A minibinder against a PemK/MazF family toxin

A protein surface that mixes hydrophobic side chains with charged ones poses two problems at once. A partner has to cover the nonpolar groups closely enough to displace water, while leaving the polar groups either solvated or paired. The site considered here belongs to a PemK/MazF family toxin of a type II toxin-antitoxin system from Caulobacteraceae. It spans a helix bearing leucine, isoleucine and methionine, along with neighboring strands and loops that present arginines and exposed backbone.

The target sequence is: MHYKPPLLLKSVPRFGQVYWCDFSISNVLPEFDDVHPAVVIRSGQKLDRPHLVVPMTTVDHTGDVYAHALTRNPNPKKPNLPSWVVCHHIYTVASERLRPMTDIYGHPRFPVLGDGDMHEIGKRVRRALHRIMEASLTLPPDLPREEP

The starting binder, a helical protein of 73 residues, is: SKELRAFLKKLGKDPDFYEVAQQAVDAINAMSNGDKLKVASDLFDFMDDPDDDVGYSAAVLLFLTLHQHARNQ

A model of the two together, with the target as the first chain:
């Protein structure tokens, strides 16, 4: 996909900030294909760099060892709606895909998740990456083959 | 490895980040799974490097490498 939406951000996204993220434009796979909140877990430190994000959902993920239930919904319009971060769905996104959240008066807001929530997210992201590495890249058990 | 760390630091400052990162991902994914795992483990460790360019580059390369590997299955 070569289309890029226009850049609406005026400041670099920072670690822990929550934005609306459009997952639909570059995703070929059907994981997240709509606009969802996303939390920044690694900032590129410049608007022309990609950022690593994980998506949020209001769909119940009880029992999902890679999901974290947030202590408070960062969406200013729905603060009491339960929300989850799905930490094994990690995306690299351009700044152009991110939009500020807005309050009920239409003002831009830049919610930041608390340190406890970010700690739990970080643990789950690292666990997911480690599991993918082990499950996907370990050699199957078989006879060793050596060819000098 | 000093060589990998130096590459990650240079990549983190590269104005053509997307192109250079994808070239690195393609090279890593052309390796055997054993070699790929070794590189991925190094990248995982470098995500905690105190230099932000190194840590950021390592995280992006690791994610892209694993994502492309999964798609190629």
């Amino acid at each position: 996909m070569h289309y890029k939406p226009p850049l609406l951000l005026k400041s670099v996204p920072r670690f822990g900030q929550v934005y609306w993220c459009d997952f639909s434009i570059s995703n070929v796979l059907p994981e997240f294909d709509d606009v969802h909140p996303a939390v920044v877990i690694r900032s590129g430190q410049k608007l022309d760099r990609p950022h690593l994000v994980v998506p949020m959902t209001t769909v119940d993920h009880t029992g999902d060892v890679y999901a974290h239930a947030l202590t408070r919904n960062p969406n200013p319009k729905k603060p009491n709606l339960p929300s989850w971060v799905v930490c094994h769905h990690i995306y690299t996104v351009a700044s152009e895909r991110l939009r500020p959240m807005t309050d009920i008066y239409g003002h831009p807001r830049f919610p930041v998740l608390g340190d406890g929530d970010m700690h739990e997210i970080g643990k789950r992201v690292r666990r997911a990456l480690h599991r993918i590495m082990e499950a996907s890249l370990t050699l199957p058990p078989d006879l060793p083959r050596e060819e000098p | 490895s000093k060589e990998l760390r130096a590459f990650l630091k240079k990549l983190g400052k590269d104005p053509d980040f997307y192109e250079v990162a994808q070239q690195a991902v393609d090279a890593i994914n052309a390796m055997s799974n054993g070699d790929k795992l070794k590189v991925a483990s190094d990248l995982f460790d470098f995500m905690d490097d105190p230099d932000d360019d190194v840590g950021y580059s390592a995280a992006v390369l690791l994610f892209l490498t694993l994502h492309q590997h999964a798609r190629n299955q």

Each round makes one mutation in the best design so far, called the reference, and compares the variant with it. All structures and effects on binding are estimates from structure prediction, and none has been measured.

Round 1 makes K36Y in the binder's third helix, where the lysine lies against target L137. According to the structural model, K36Y greatly decreases binding. The variant has no reliable placement on the target, so its contacts cannot be read. A flexible lysine can lay its methylene groups on a leucine while keeping its charge in water, and a rigid ring may be unable to follow the same path.

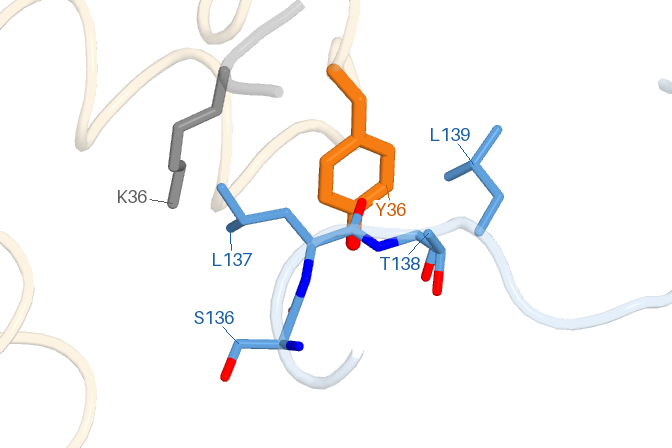
K36Y is overlaid on the reference pose near target S136, L137, T138 and L139, with the old side chain gray, the new one orange and target residues blue. In every panel, a dashed line is a polar contact in that particular model; the text follows the consensus of the predictions, so the two can differ.

Round 2 makes F63R in the fourth helix, where the phenylalanine rests on target L52, I90, Y91 and T92. The mutant should bind far less avidly than the reference. No dependable complex emerges, plausibly because a charged guanidinium group is costly to bury against this largely nonpolar patch.

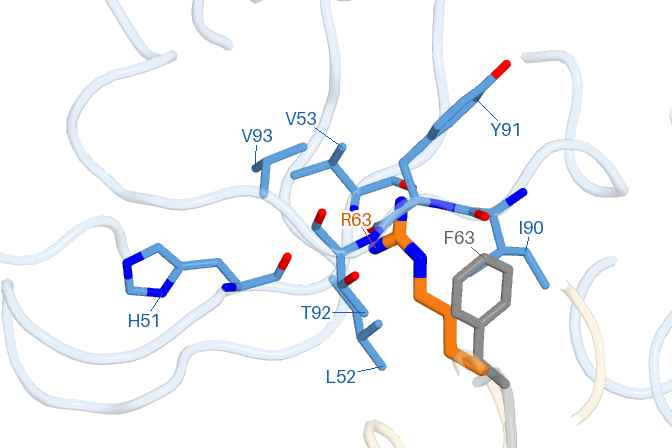
F63R is overlaid on the reference pose near target L52, I90, Y91 and T92.

Round 3 changes the adjacent binder residue with L62G, at a leucine that contacts target M133. The variant's predicted affinity falls sharply, and its position on the target is uncertain. Glycine removes the hydrophobic side chain and tends to loosen a helix, and either effect could be responsible.

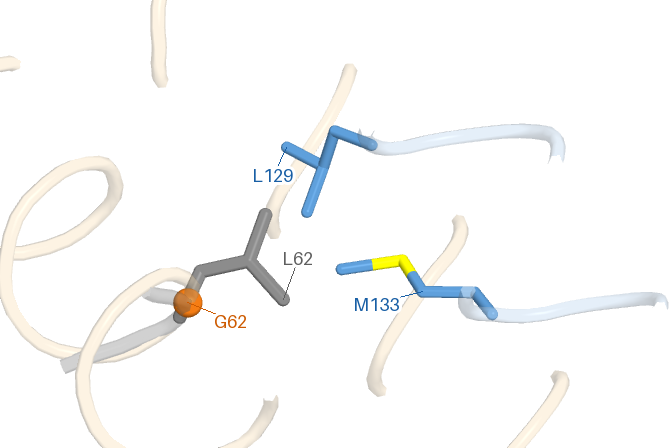
L62G is shown with target L129 and M133.

Round 4 makes L37V in the third helix, where the leucine meets target M133, L137 and T138. The calculations indicate that L37V strongly disfavors complex formation, and they yield no trustworthy bound structure. Valine is also hydrophobic, but it is shorter and branches next to the backbone, so it may both fall short of the target helix and suit its own helix less well.

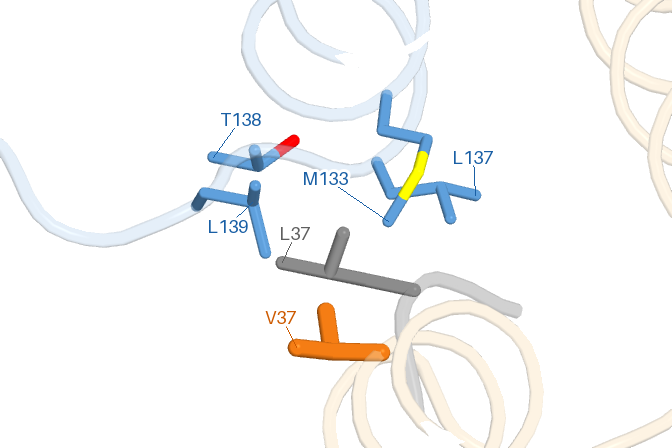
L37V is shown with target M133, L137, T138 and L139.

Round 5 makes R71K near the end of the fourth helix, where the arginine only grazes target V28. With R71K in the sequence, affinity is expected to be about unchanged. The lysine finds no lasting partner, and binder L37 loses its contact with target T138. This peripheral position seems to accept either basic residue, and the reference keeps its arginine.

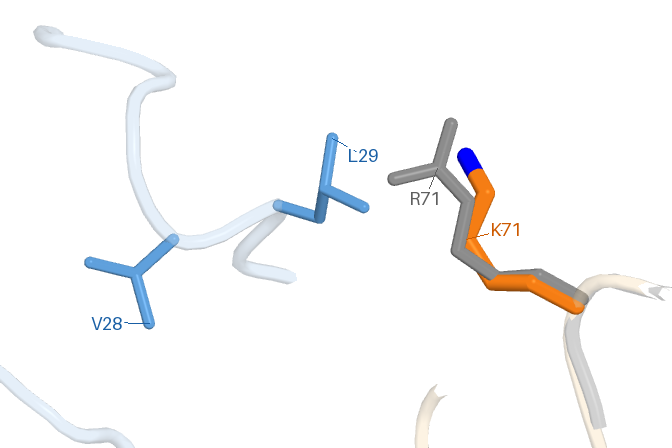
R71K is shown with target V28 and L29.

Round 6 makes H69N in the fourth helix. The histidine lies against target S136 and L137 and forms a hydrogen bond to the backbone of S136. In the model, H69N decreases binding, and the complex is too uncertain to show new contacts. Asparagine can also form hydrogen bonds, but it probably offers too little reach or packing surface to stand in for the ring.

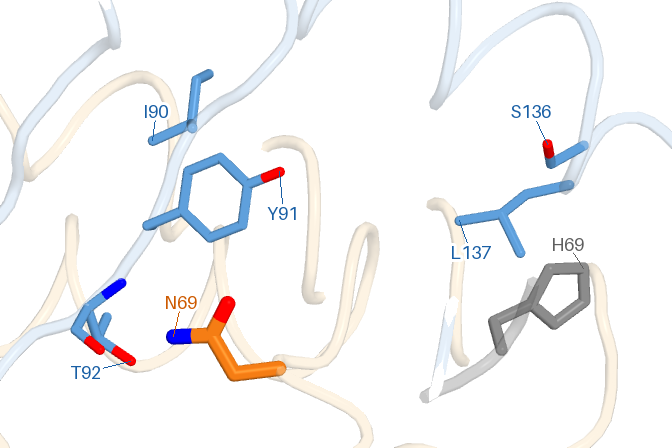
H69N is overlaid on the reference pose near target I90, Y91, T92, S136 and L137.

Round 7 replaces the same histidine, beside target S136 and L137, through H69L. This mutant should bind much as the reference does. Leucine keeps the packing against both residues without the hydrogen bond, and binder Y18 gains a contact with target R49. Taken with H69N, this suggests that covering the surface matters more here than polarity does. The histidine is retained.

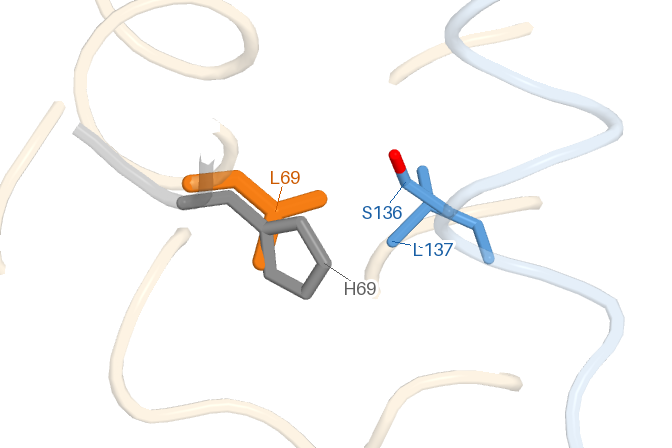
H69L is shown with target S136 and L137.

Round 8 makes L66W in the fourth helix, where the leucine sits against target I132 and M133. The variant's computed affinity decreases, and no binding arrangement is well supported. The indole is probably too large for the space between the binder and target helices.

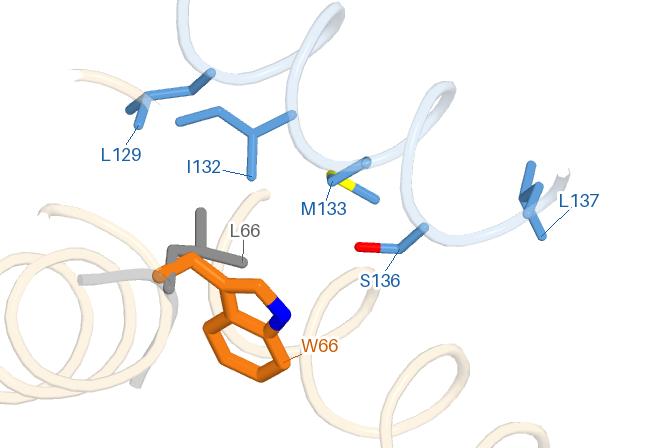
L66W is shown with target L129, I132, M133, S136 and L137.

Round 9 returns to the binder leucine facing target M133, now with L62W. The calculations indicate that it disfavors complex formation, though less severely than glycine does. The tryptophan's contacts cannot be assigned. Since both removing and enlarging this side chain carry a cost, the position appears to need a particular fit.

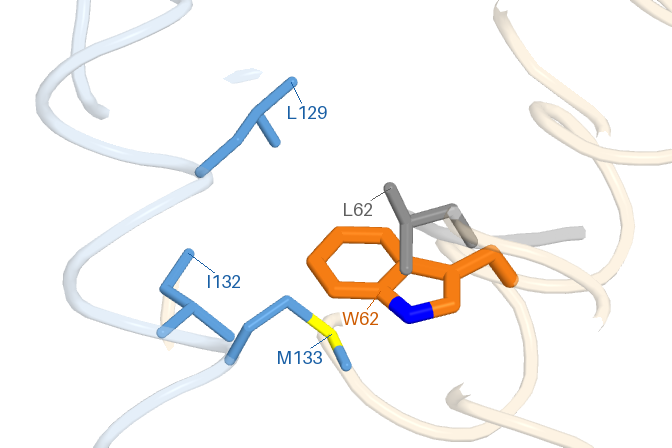
L62W is shown with target L129, I132 and M133.

Round 10 makes Y56S in the fourth helix. The tyrosine lies across target loop residues S43, G44 and P50 and forms a hydrogen bond to the backbone of P50. Once Y56S is in place, affinity is predicted to be much lower, and the binder has no settled position. Serine keeps a hydroxyl group, but it presumably can neither cover the loop nor reach the same backbone partner.

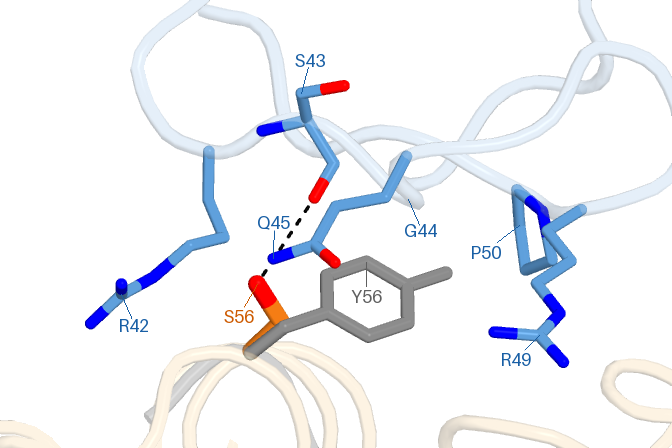
Y56S is shown with target R42, S43, G44, Q45, R49 and P50.

Round 11 makes L11A in the first helix, at a leucine in only marginal contact with target R49. According to the model, L11A greatly decreases binding and leaves no credible complex. The interface contacts do not explain so large an effect. The leucine may support the binder's own fold, including nearby G12 and D14, which make backbone hydrogen bonds with target R49.

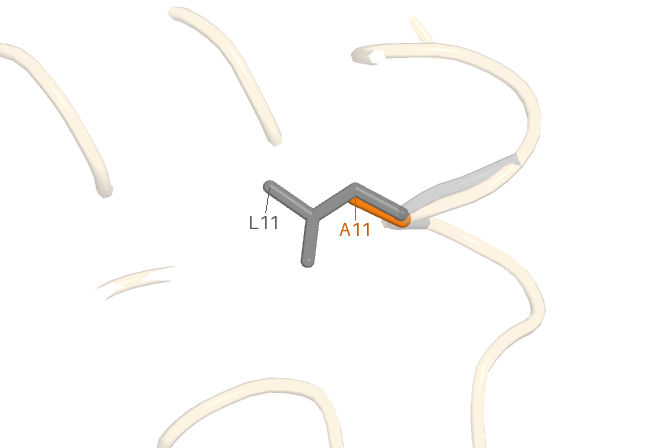
L11A is overlaid on the reference pose, with no target residue close enough to be drawn.

Round 12 makes Y18N in the second helix, where the tyrosine rests against target P50. The mutant should bind more avidly than the reference. Asparagine gives up the proline contact and forms a hydrogen bond to the backbone of target D48. A compact amide appears to suit the exposed backbone of this loop better than a large ring does. Y18N is carried forward in the new reference.

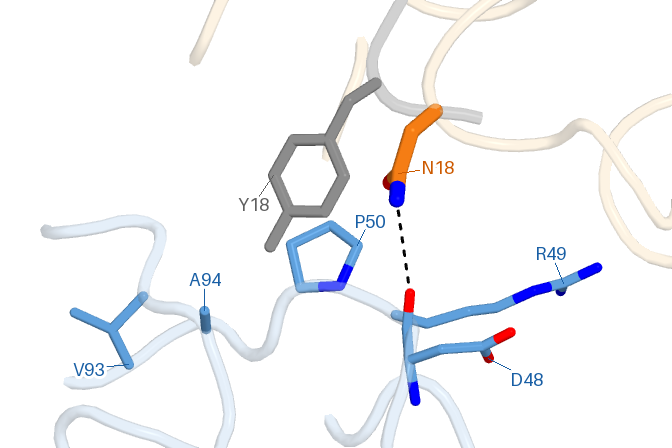
Y18N is shown with target D48, R49, P50, V93 and A94.

Round 13 makes Y56E. In the current reference, this tyrosine covers target S43 and G44 and keeps its hydrogen bond to the backbone of target P50. The variant's predicted affinity drops steeply, and its bound geometry is unresolved. Glutamate reaches further than serine, but neither supplies a flat aromatic face, and a carboxylate is likely to be costly to strip of water here.

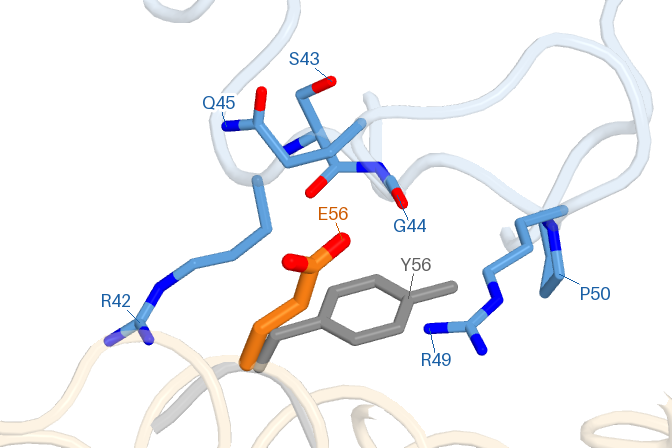
Y56E is overlaid on the reference pose near target R42, S43, G44, R49 and P50.

Round 14 makes L62I, at the leucine that meets target M133 in the starting complex. By calculation, L62I strongly disfavors complex formation, with no reliable structure to inspect. Isoleucine matches leucine in size but branches closer to the backbone. Together with the glycine and tryptophan variants, it points to a need for leucine's shape, and perhaps for its preference for helices.

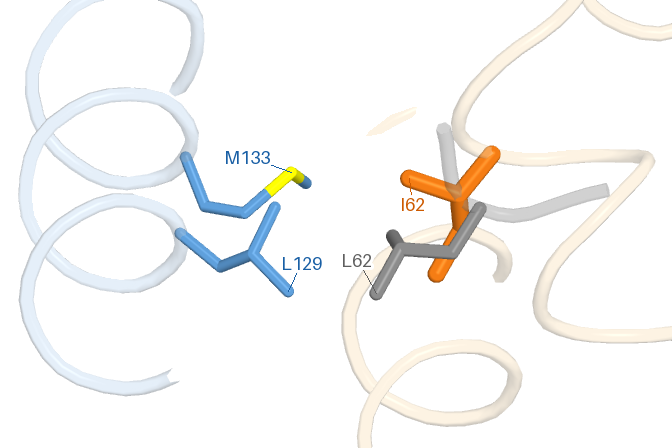
L62I is shown with target L129 and M133.

Round 15 makes F44Y in the third helix, where the ring lies along target R126, L129, H130 and M133. With F44Y present, affinity is expected to be higher. Tyrosine keeps this packing and adds a hydrogen bond to target H130. Elsewhere, target R42 gains a salt bridge with binder D52 while losing its backbone hydrogen bond with binder G55 and its contact with binder A59. The benefit may come from the added hydroxyl, the rearrangement around the arginine, or both. The reference becomes Y18N+F44Y.

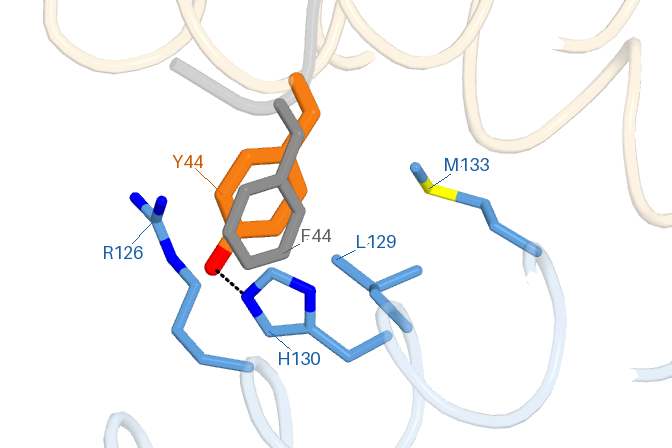
F44Y is shown with target R126, L129, H130 and M133.

Round 16 makes N33S early in the third helix, where the asparagine just brushes target S136 and L137. According to the model, N33S decreases binding. The serine picks up a contact with target L139, which does not account for the decline. Asparagine may help to organize the beginning of the binder helix.

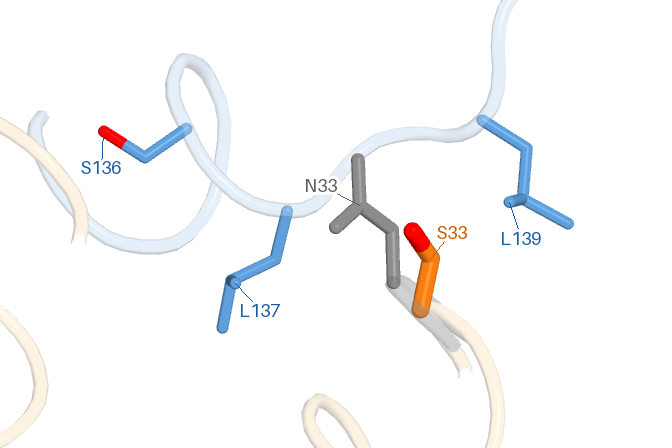
N33S is shown with target S136, L137 and L139.

Round 17 applies N33L to the same lightly engaged asparagine. The mutant should bind far less avidly than the reference. Leucine settles against target L137 and L139, but binder K36 loses its contact with target L137, and binder L37 loses its contact with target M133. The new side chain appears to displace more useful packing. With both serine and leucine, reaching target L139 fails to compensate for giving up the asparagine.

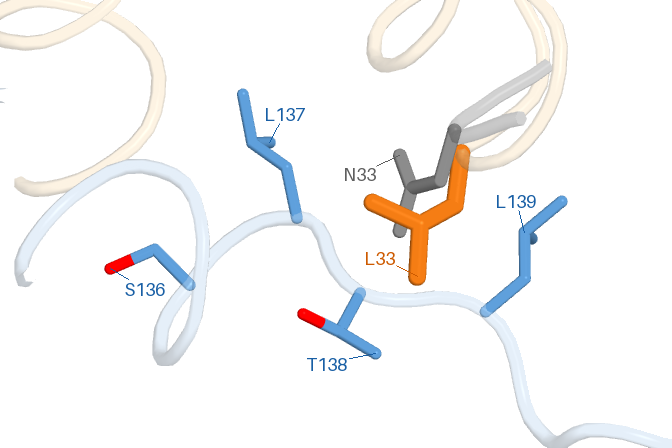
N33L is shown with target S136, L137, T138 and L139.

Round 18 makes G55L in the fourth helix, where the glycine now has only slight contact with target R42. The variant's modelled affinity decreases greatly, and no convincing complex forms. Glycine probably leaves room for the arginine and the adjoining target loop, which a leucine would crowd.

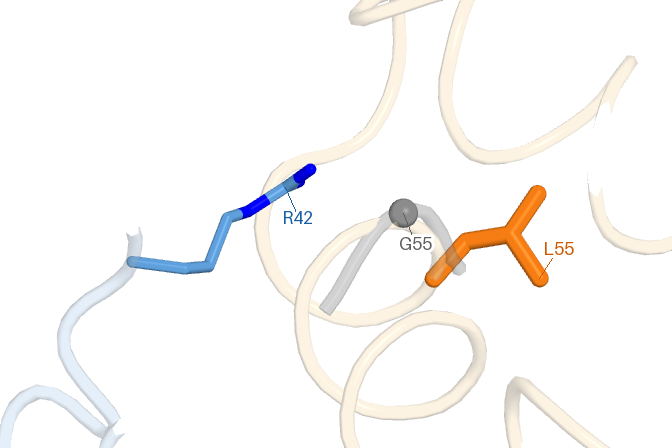
G55L is overlaid on the reference pose near target R42.

Round 19 makes F63V, at a phenylalanine that now touches target L52, I90 and L129. The calculations indicate that F63V favors complex formation. Valine fits against target L52, I90 and T92, and binder H67 gains a hydrogen bond to the backbone of target I90. Binder Y44 exchanges its hydrogen bond to target H130 for one to the backbone of target R126. Unlike arginine, valine keeps the position nonpolar, and its smaller size may let the surrounding surfaces meet more closely. F63V joins the reference.

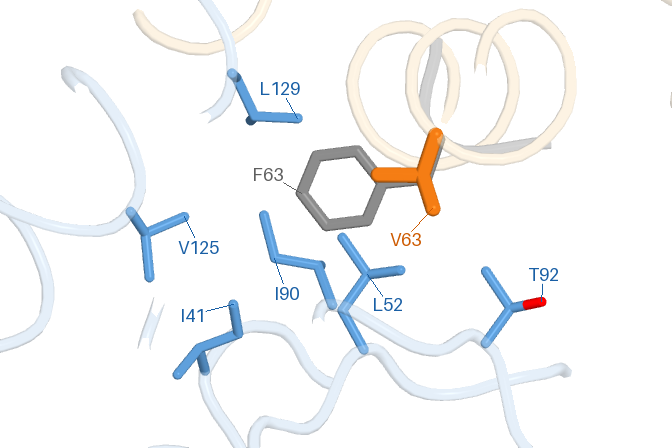
F63V is shown with target I41, L52, I90, T92, V125 and L129.

The best design of the series is Y18N+F44Y+F63V. It is predicted to bind far better than the starting design, and its interface is modelled with confidence.

Its sequence is: SKELRAFLKKLGKDPDFNEVAQQAVDAINAMSNGDKLKVASDLYDFMDDPDDDVGYSAAVLLVLTLHQHARNQ

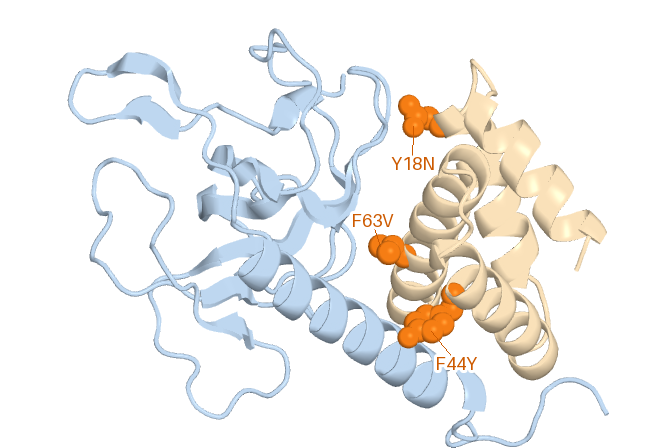
The whole final complex is shown with the target pale blue, the binder pale orange and the side chains that differ from the start as orange spheres.

The predictions favor a binder that meets the target helix from R126 to L137 with closely fitted hydrophobic side chains. Binder L37, L62 and L66 supply much of this surface, and leucine is preferred to every alternative tried at those positions. Beside them, lysine is preferred to tyrosine at binder position 36, and tyrosine at 44 combines ring packing with a hydrogen bond. Against target L52, I90 and T92, a compact nonpolar residue such as valine is favored at binder position 63.

Along the target loop, the predictions favor tyrosine at binder position 56 and asparagine at 18, both bonded to the target backbone. In the final model, binder D48 and D52 pair with target R126 and R42 respectively, and binder G12 and D14 hold target R49, although no mutation tests these binder residues. Binder L11, N33 and G55 are best kept despite their sparse contacts, whereas position 69 accepts histidine or leucine and position 71 accepts arginine or lysine. The changes to avoid in the binder, on these predictions, are bulky replacements at 36, 55, 62 and 66, arginine at 63, serine or glutamate at 56, asparagine at 69, and even the seemingly mild exchanges of leucine for valine at 37 or isoleucine at 62.